# Shaping a minibinder for LptB

We start with a helical minibinder of 64 residues, modelled against LptB, the ATP-binding protein of the lipopolysaccharide export system in Escherichia coli O157:H7.

Here is the target: ATLTAKNLAKAYKGRRVVEDVSLTVNSGEIVGLLGPNGAGKTTTFYMVVGIVPRDAGNIIIDDDDISLLPLHARARRGIGYLPQEASIFRRLSVYDNLMAVLQIRDDLSAEQREDRANELMEEFHIEHLRDSMGQSLSGGERRRVEIARALAANPKFILLDEPFAGVDPISVIDIKRIIEHLRDSGLGVLITDHNVRETLAVCERAYIVSQGHLIAHGTPTEILQDEHVKRVYLGEDFRL

And here is the starting design: NKEDEEVTAYADGLTADEQEDLLMENISKVLSARKAGDKKEAAKHADRILDVVQVYLANRPIGR

Backbone model:
Amino acid sequence: ATLTAKNLAKAYKGRRVVEDVSLTVNSGEIVGLLGPNGAGKTTTFYMVVGIVPRDAGNIIIDDDDISLLPLHARARRGIGYLPQEASIFRRLSVYDNLMAVLQIRDDLSAEQREDRANELMEEFHIEHLRDSMGQSLSGGERRRVEIARALAANPKFILLDEPFAGVDPISVIDIKRIIEHLRDSGLGVLITDHNVRETLAVCERAYIVSQGHLIAHGTPTEILQDEHVKRVYLGEDFRL
Amino acid sequence: NKEDEEVTAYADGLTADEQEDLLMENISKVLSARKAGDKKEAAKHADRILDVVQVYLANRPIGR
């Protein structure tokens, strides 16, 4: 499966935040969307998810243009989203966080939804937290539950908004492993982050945005060697 | 459509705790509809769960 954003644009009160952003993400692929603060990364994610209406462009999954579909329909077509900030349902247990989303699975029986919740808890090593309230979790525990919950909707693509932001070095390693696991499970993963080293270390290719425009696209090696990217974003002496 | 936009707009005006309450309300309606065998009603409220979830997720990174 392939997710395509074509020529996306968005302006707020006459200020163009995204001017012309195009990208693709394939199943089983990790793609980075990088750039400085204010470059349009989160707004791009919101337009794909459907939270923010685009001013121009199209969002396409394979041959289906989903640009006019409401939030729930895009989610059912396979768009998952994980925000930067804590999004756990604070007053629900870990189990109930997963089951809340599993209720949308009309293709599963009640027993199958229960089995799926158990599978997700085992997959992400959170079984011991089953009855813990969302608000009581550590940052690392919370992140694992949030990712597991995103999988409960059975997405084809997961948009990860700054998964490395504000994360200690040990947690970064864990997040990388989870992202690689998602890719290896066949999902298309799109990551936006300010942490260039960590993002380039996991992605197969990256798009660089600046001031609402794409300025480069390529493998991590090609990006690290791009003189324009070095001058505008990375710095001339940047090294992994 | 207009009803989908109205659910999203309504949820967007709520606090996170109120959004969790709205989520649980729609979960209860899904479960009741399934018990009654009303597949269309169950699907309607399942779609609302997704809408509320997506709004909940978005409110965390947007400064409001």

Every structure and binding effect we discuss is computed rather than measured.

The binder's second helix runs from a target loop carrying Phe89, Arg90 and Arg91 to a target helix carrying Gln103. Its third helix passes the target's Ile104, Arg76 and His72, then reaches target Tyr46 and Ala86. Its first helix rests near target Leu71. Each round makes one or more swaps in the best design so far.

## Along the Phe89 loop

Our first swap is Arg60→Tyr, late in the third helix. For this variant, predicted affinity falls relative to the start. The arginine lies along target Glu85, Ala86 and Ser87 and hydrogen bonds to the Ala86 backbone, while tyrosine only grazes that loop. New contacts at the binder's N-terminus don't compensate. A long, flexible, positive side chain probably suits this stretch, with its acidic residue and available backbone. We keep arginine.

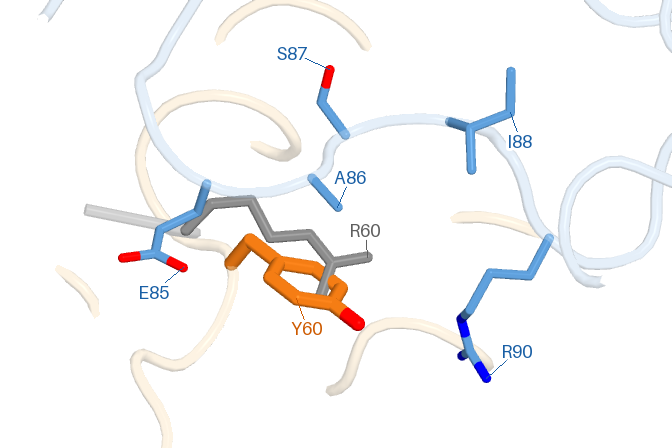
Arg60→Tyr, with the old side chain gray, the new one orange, and target residues including Glu85, Ala86 and Ser87 blue. Throughout, dashed lines are the polar contacts of just the one model drawn; some don't hold up in repeat predictions, and the text doesn't count them.

Next come Asp21→Ser, Tyr56→Lys and Ile62→Phe. Swapped into the starting design, they severely impair predicted binding. Binder position 21 loses its salt bridge to target Arg91. The tyrosine's packing against target Ser87 and Phe89 disappears, along with its hydrogen bond to the Ile88 backbone, and none of the new residues finds a steady partner. Charged lysine may be a poor neighbour for the Phe89 ring, but we can't separate the swaps, and we drop them all.

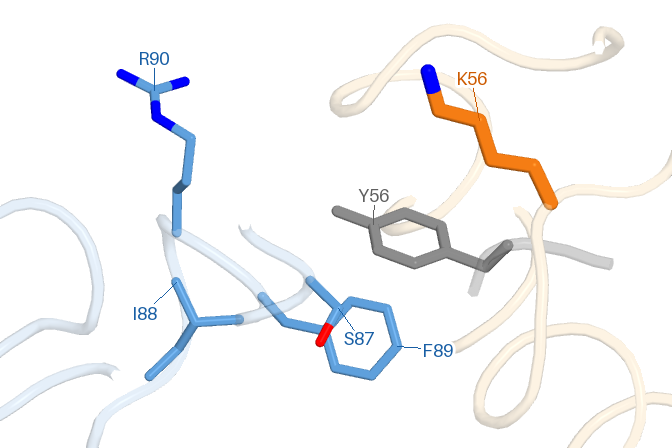
Tyr56→Lys beside target Ser87, Ile88, Phe89 and Arg90.

## The Gln103 edge and the third helix

Now take Arg34→Trp alone, in the second helix. Under this swap, interaction with the target is expected to be strongly disfavoured. Arginine hydrogen bonds to both the side chain and backbone of target Gln103 and forms a salt bridge with target Asp106, despite the like charge of target Arg113 nearby. The variant has no reliable placement, so we can only infer that a bulky, neutral ring cannot replace that polar network. Arginine stays.

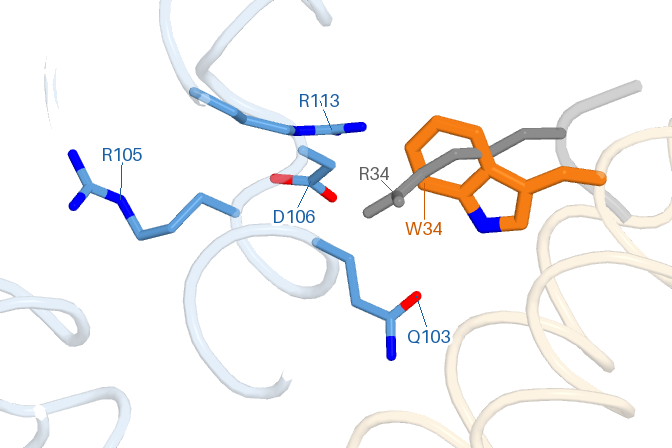
Arg34→Trp with target Gln103, Arg105, Asp106 and Arg113.

The next round combines Val30→Thr, Arg34→Thr and Pro61→Trp. Predicted binding is greatly impaired. In the starting design, the valine just brushes target Gln103 and the proline has no lasting contact. After the swaps, the complex is too uncertain to read. Losing the arginine is a plausible cause, given the previous round, though the other swaps may contribute. We keep none.

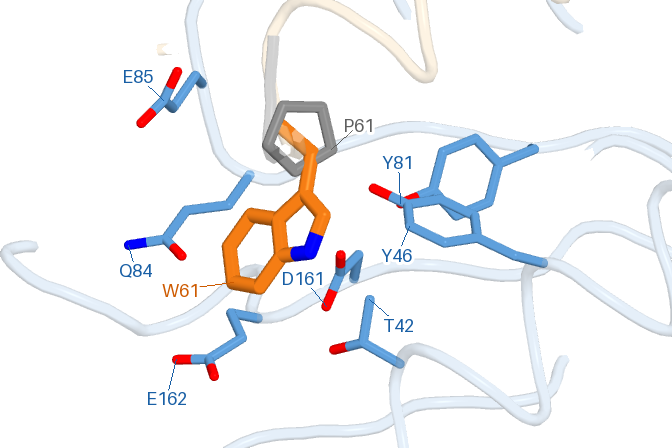
Pro61→Trp with target residues including Tyr46, Tyr81, Gln84 and Glu85.

What about Leu23→Met, Arg60→Thr and Ile62→Phe? This variant is predicted to be a much weaker binder than the start. Methionine rests on target Phe89 as leucine does, and the new phenylalanine reaches target Ala86. But threonine loses arginine's hydrogen bond and most of its reach along the loop, while binder Asp17 loses its salt bridge to target Arg91. That fits a need for arginine at position 60 without isolating it. We set these aside.

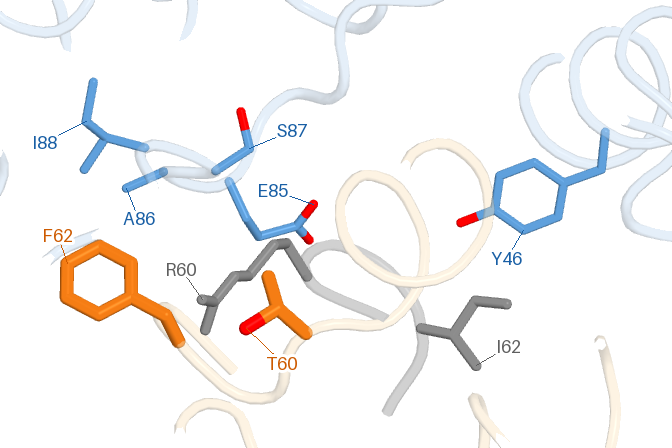
Arg60→Thr and Ile62→Phe near target Tyr46, Glu85, Ala86 and Ser87.

Then we have Arg34→His, Asp47→Glu and Leu57→Thr. With these in place, the modelled binder appears to underperform the start by a wide margin. The original aspartate pairs with target Arg76, and the leucine sits against target Tyr81 and Pro83. A small, polar threonine might cover those rings poorly, and the binder is again missing Arg34. With no trustworthy arrangement to inspect, those explanations remain guesses. The starting design stands.

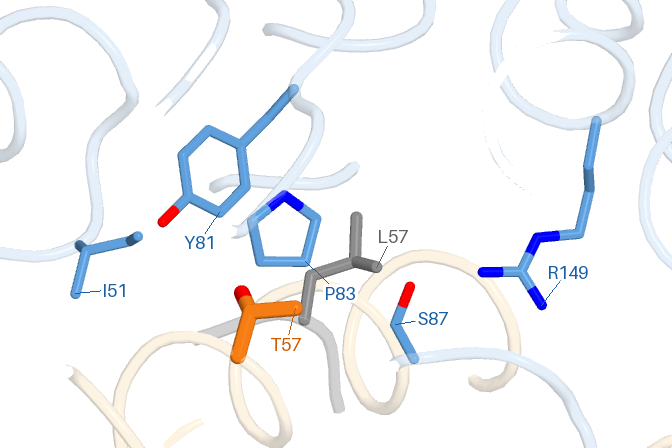
Leu57→Thr among target residues including Ile51, Tyr81 and Pro83.

## Across the two main helices

Our next swaps are Glu20→Ile, Asp47→Asn and Pro61→Gly. For this variant, computed affinity rises. At binder position 20, isoleucine keeps the packing on target Phe89 but gives up glutamate's salt bridge to Arg91 and its hydrogen bonds to the loop backbone. Asparagine replaces the salt bridge to target Arg76 with a hydrogen bond. Glycine makes a new backbone hydrogen bond to target Tyr46, perhaps because removing the proline ring frees the chain. We can't credit any one swap, and all three carry forward.

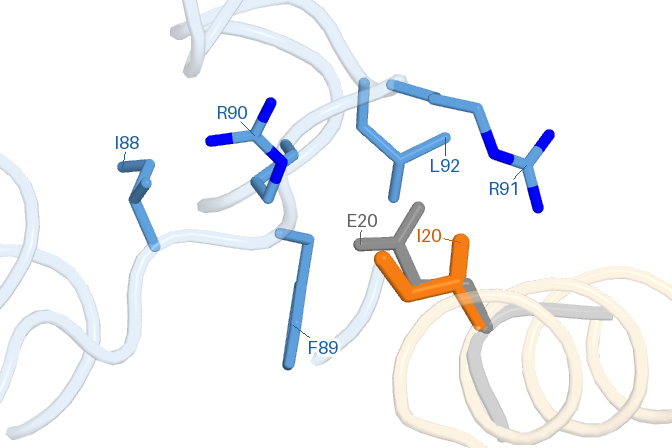
Glu20→Ile beside the target loop from Ile88 to Leu92.

On that background come Ile27→Val, Val30→Leu and Asp51→Ile. Swapped into the best design so far, they boost predicted binding. The smaller residue at binder position 27 keeps target Ala100 but lets go of Gln103, which the longer leucine at position 30 now packs against. Binder position 51 stays against target His72 without its hydrogen bonds, and binder Asp4 now hydrogen bonds to that histidine. A better nonpolar fit may explain the joint gain. We keep the set.

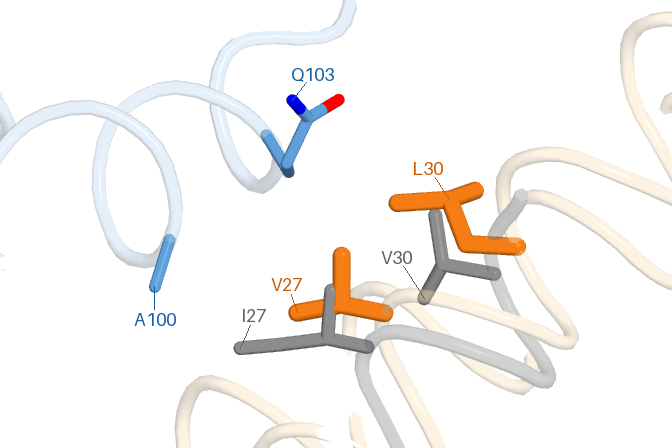
Ile27→Val and Val30→Leu facing target Ala100 and Gln103.

Next door in the second helix is Leu31→Ile. Under this swap, the predicted interaction is essentially unaffected. Both isomers only skim target Gln103, so moving the side chain's branch probably matters little. Leucine stays.

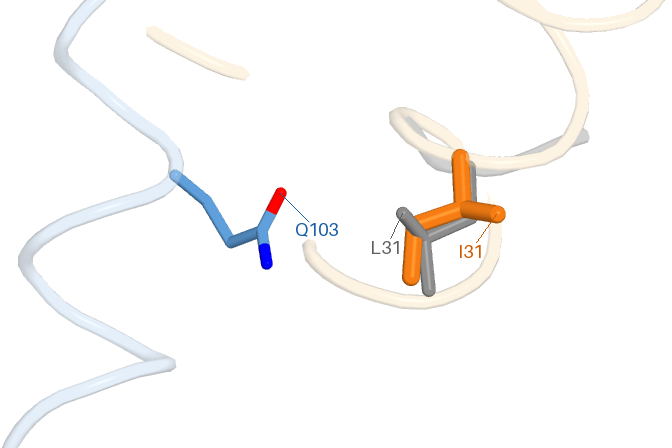
Leu31→Ile near target Gln103.

Now consider Asp17→Trp, Ile20→Glu and Leu50→Gln. Modelled binding is roughly preserved. Tryptophan lies against target Arg91 but cannot make aspartate's salt bridge, while the restored glutamate regains its own bridge and its hydrogen bonds to the loop. In the third helix, glutamine keeps leucine's contacts with target His72 and Ile104 but loses Ala75 and Arg76. Gains and losses may be cancelling, and the best design so far is unchanged.

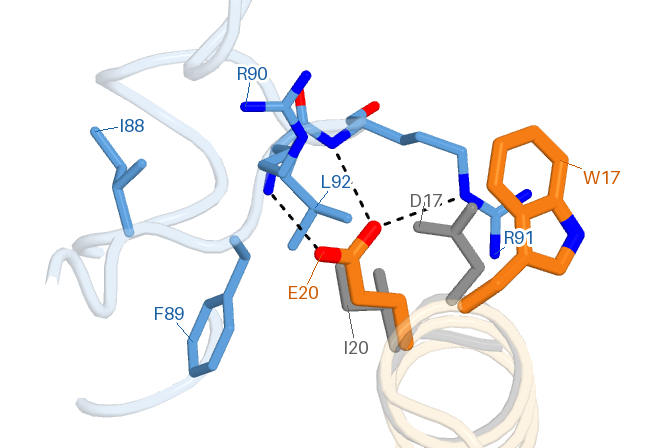
Ile20→Glu and Asp17→Trp alongside target Phe89, Arg90, Arg91 and Leu92.

We turn to Ile49→Ala, in the third helix. This variant is predicted to be a slightly stronger binder. Alanine still touches target Ile104, as isoleucine does. Elsewhere, binder Leu31 settles against target Gln103, while binder Leu23 and Val27 lose contact with target Ala100. A smaller side chain may let the helices shift, but the contacts don't clearly explain the small gain. Alanine carries forward.

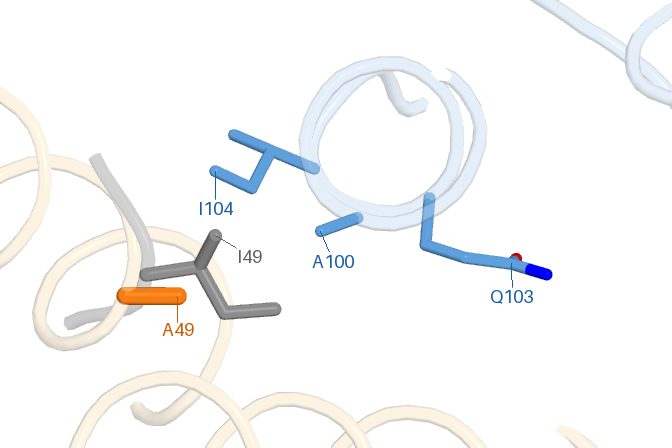
Ile49→Ala with target Ala100, Gln103 and Ile104.

## From Phe89 to Tyr46

Here the swaps are Ile20→Val, Met24→Glu and Tyr56→Trp. With these in place, the binder appears to match the best design so far in predicted affinity. Valine keeps target Leu92 but trades Phe89 and Arg90 for Arg91, with which the new glutamate forms a salt bridge. Tryptophan covers target Ser87 and Phe89 much as tyrosine does, its hydrogen bond moving from the Ile88 backbone to that of Ser87. Binder Asp17 loses contacts with the loop's arginines, possibly offsetting any gain. None is kept.

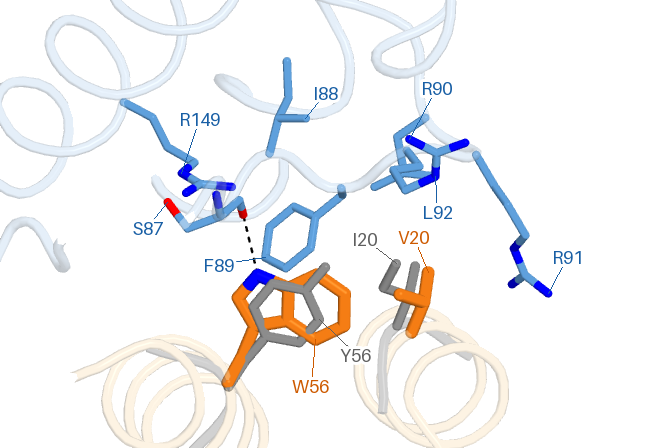
Tyr56→Trp and Ile20→Val with the target loop from Ser87 to Leu92.

And Tyr56→Ile by itself? For this variant, predicted affinity stays about level. Isoleucine keeps the contact with target Phe89 while losing Ser87 and the hydrogen bond to Ile88. This suggests that nonpolar contact matters more here than an aromatic ring, although new hydrogen bonds from binder Asn59 and Arg64 may compensate. We stay with tyrosine.

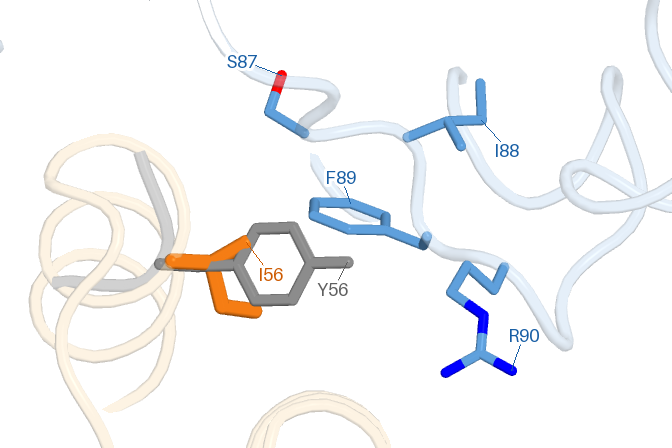
Tyr56→Ile next to target Ser87, Ile88, Phe89 and Arg90.

We come to Asn26→Leu, Gly61→Ala and Ile62→Leu. Swapped into the best design so far, they hardly alter computed binding. Binder position 26 has no stable target contact either way, and position 62 remains marginal. Alanine packs against target Tyr46 in place of glycine's backbone hydrogen bond, perhaps an even exchange. We leave these out.

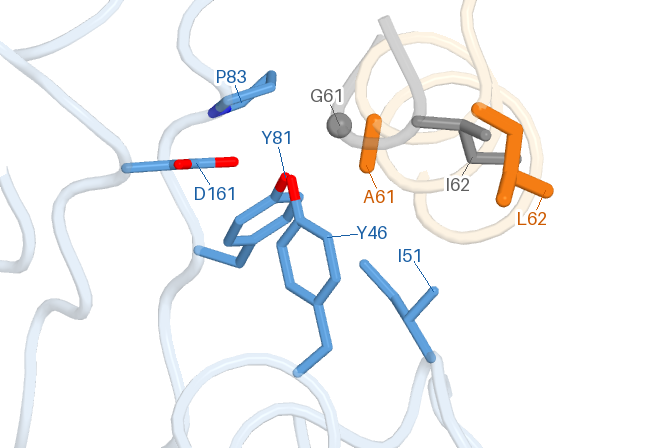
Gly61→Ala and Ile62→Leu near target Tyr46, Ile51, Tyr81 and Pro83.

## The whole interface

The best design overall carries Glu20→Ile, Ile27→Val, Val30→Leu, Asp47→Asn, Ile49→Ala, Asp51→Ile and Pro61→Gly. It is predicted to bind far better than the start, and its interface is modelled with confidence.

Here is its sequence: NKEDEEVTAYADGLTADEQIDLLMENVSKLLSARKAGDKKEAAKHANRALIVVQVYLANRGIGR

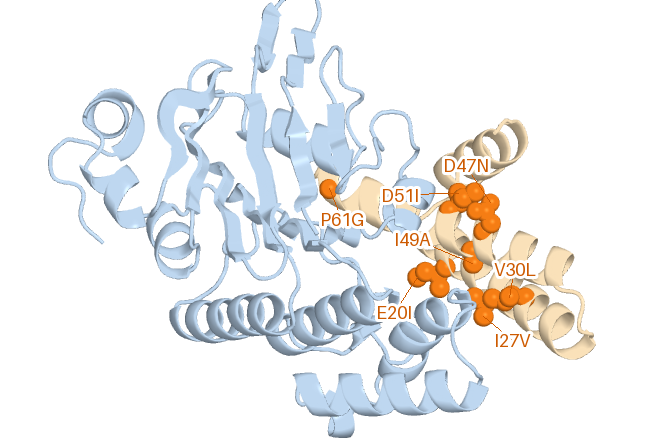
The final complex, with the target pale blue, the binder pale orange and side chains that differ from the start as orange spheres.

So what does LptB want? The predictions favour arginine at binder position 34, hydrogen bonding to target Gln103, and at position 60, along target Glu85 to Ser87. Single swaps support both.

Between those anchors, they favour largely nonpolar packing: binder positions 20, 23 and 56 around target Phe89, leucine at 30 against target Gln103, and positions 50 and 51 against target His72. They also favour a polar residue at 47 facing target Arg76, and glycine or alanine at 61 beside target Tyr46. Most of that evidence comes from grouped swaps, so we hold it more loosely. Alanine has a slight edge at 49, while 56 accepts tyrosine, tryptophan or isoleucine.

The predictions argue against replacing either anchoring arginine and, more tentatively, against lysine at 56. And we should avoid treating every salt bridge as essential, since the best design gives up those at binder positions 20 and 47 and still has higher predicted affinity.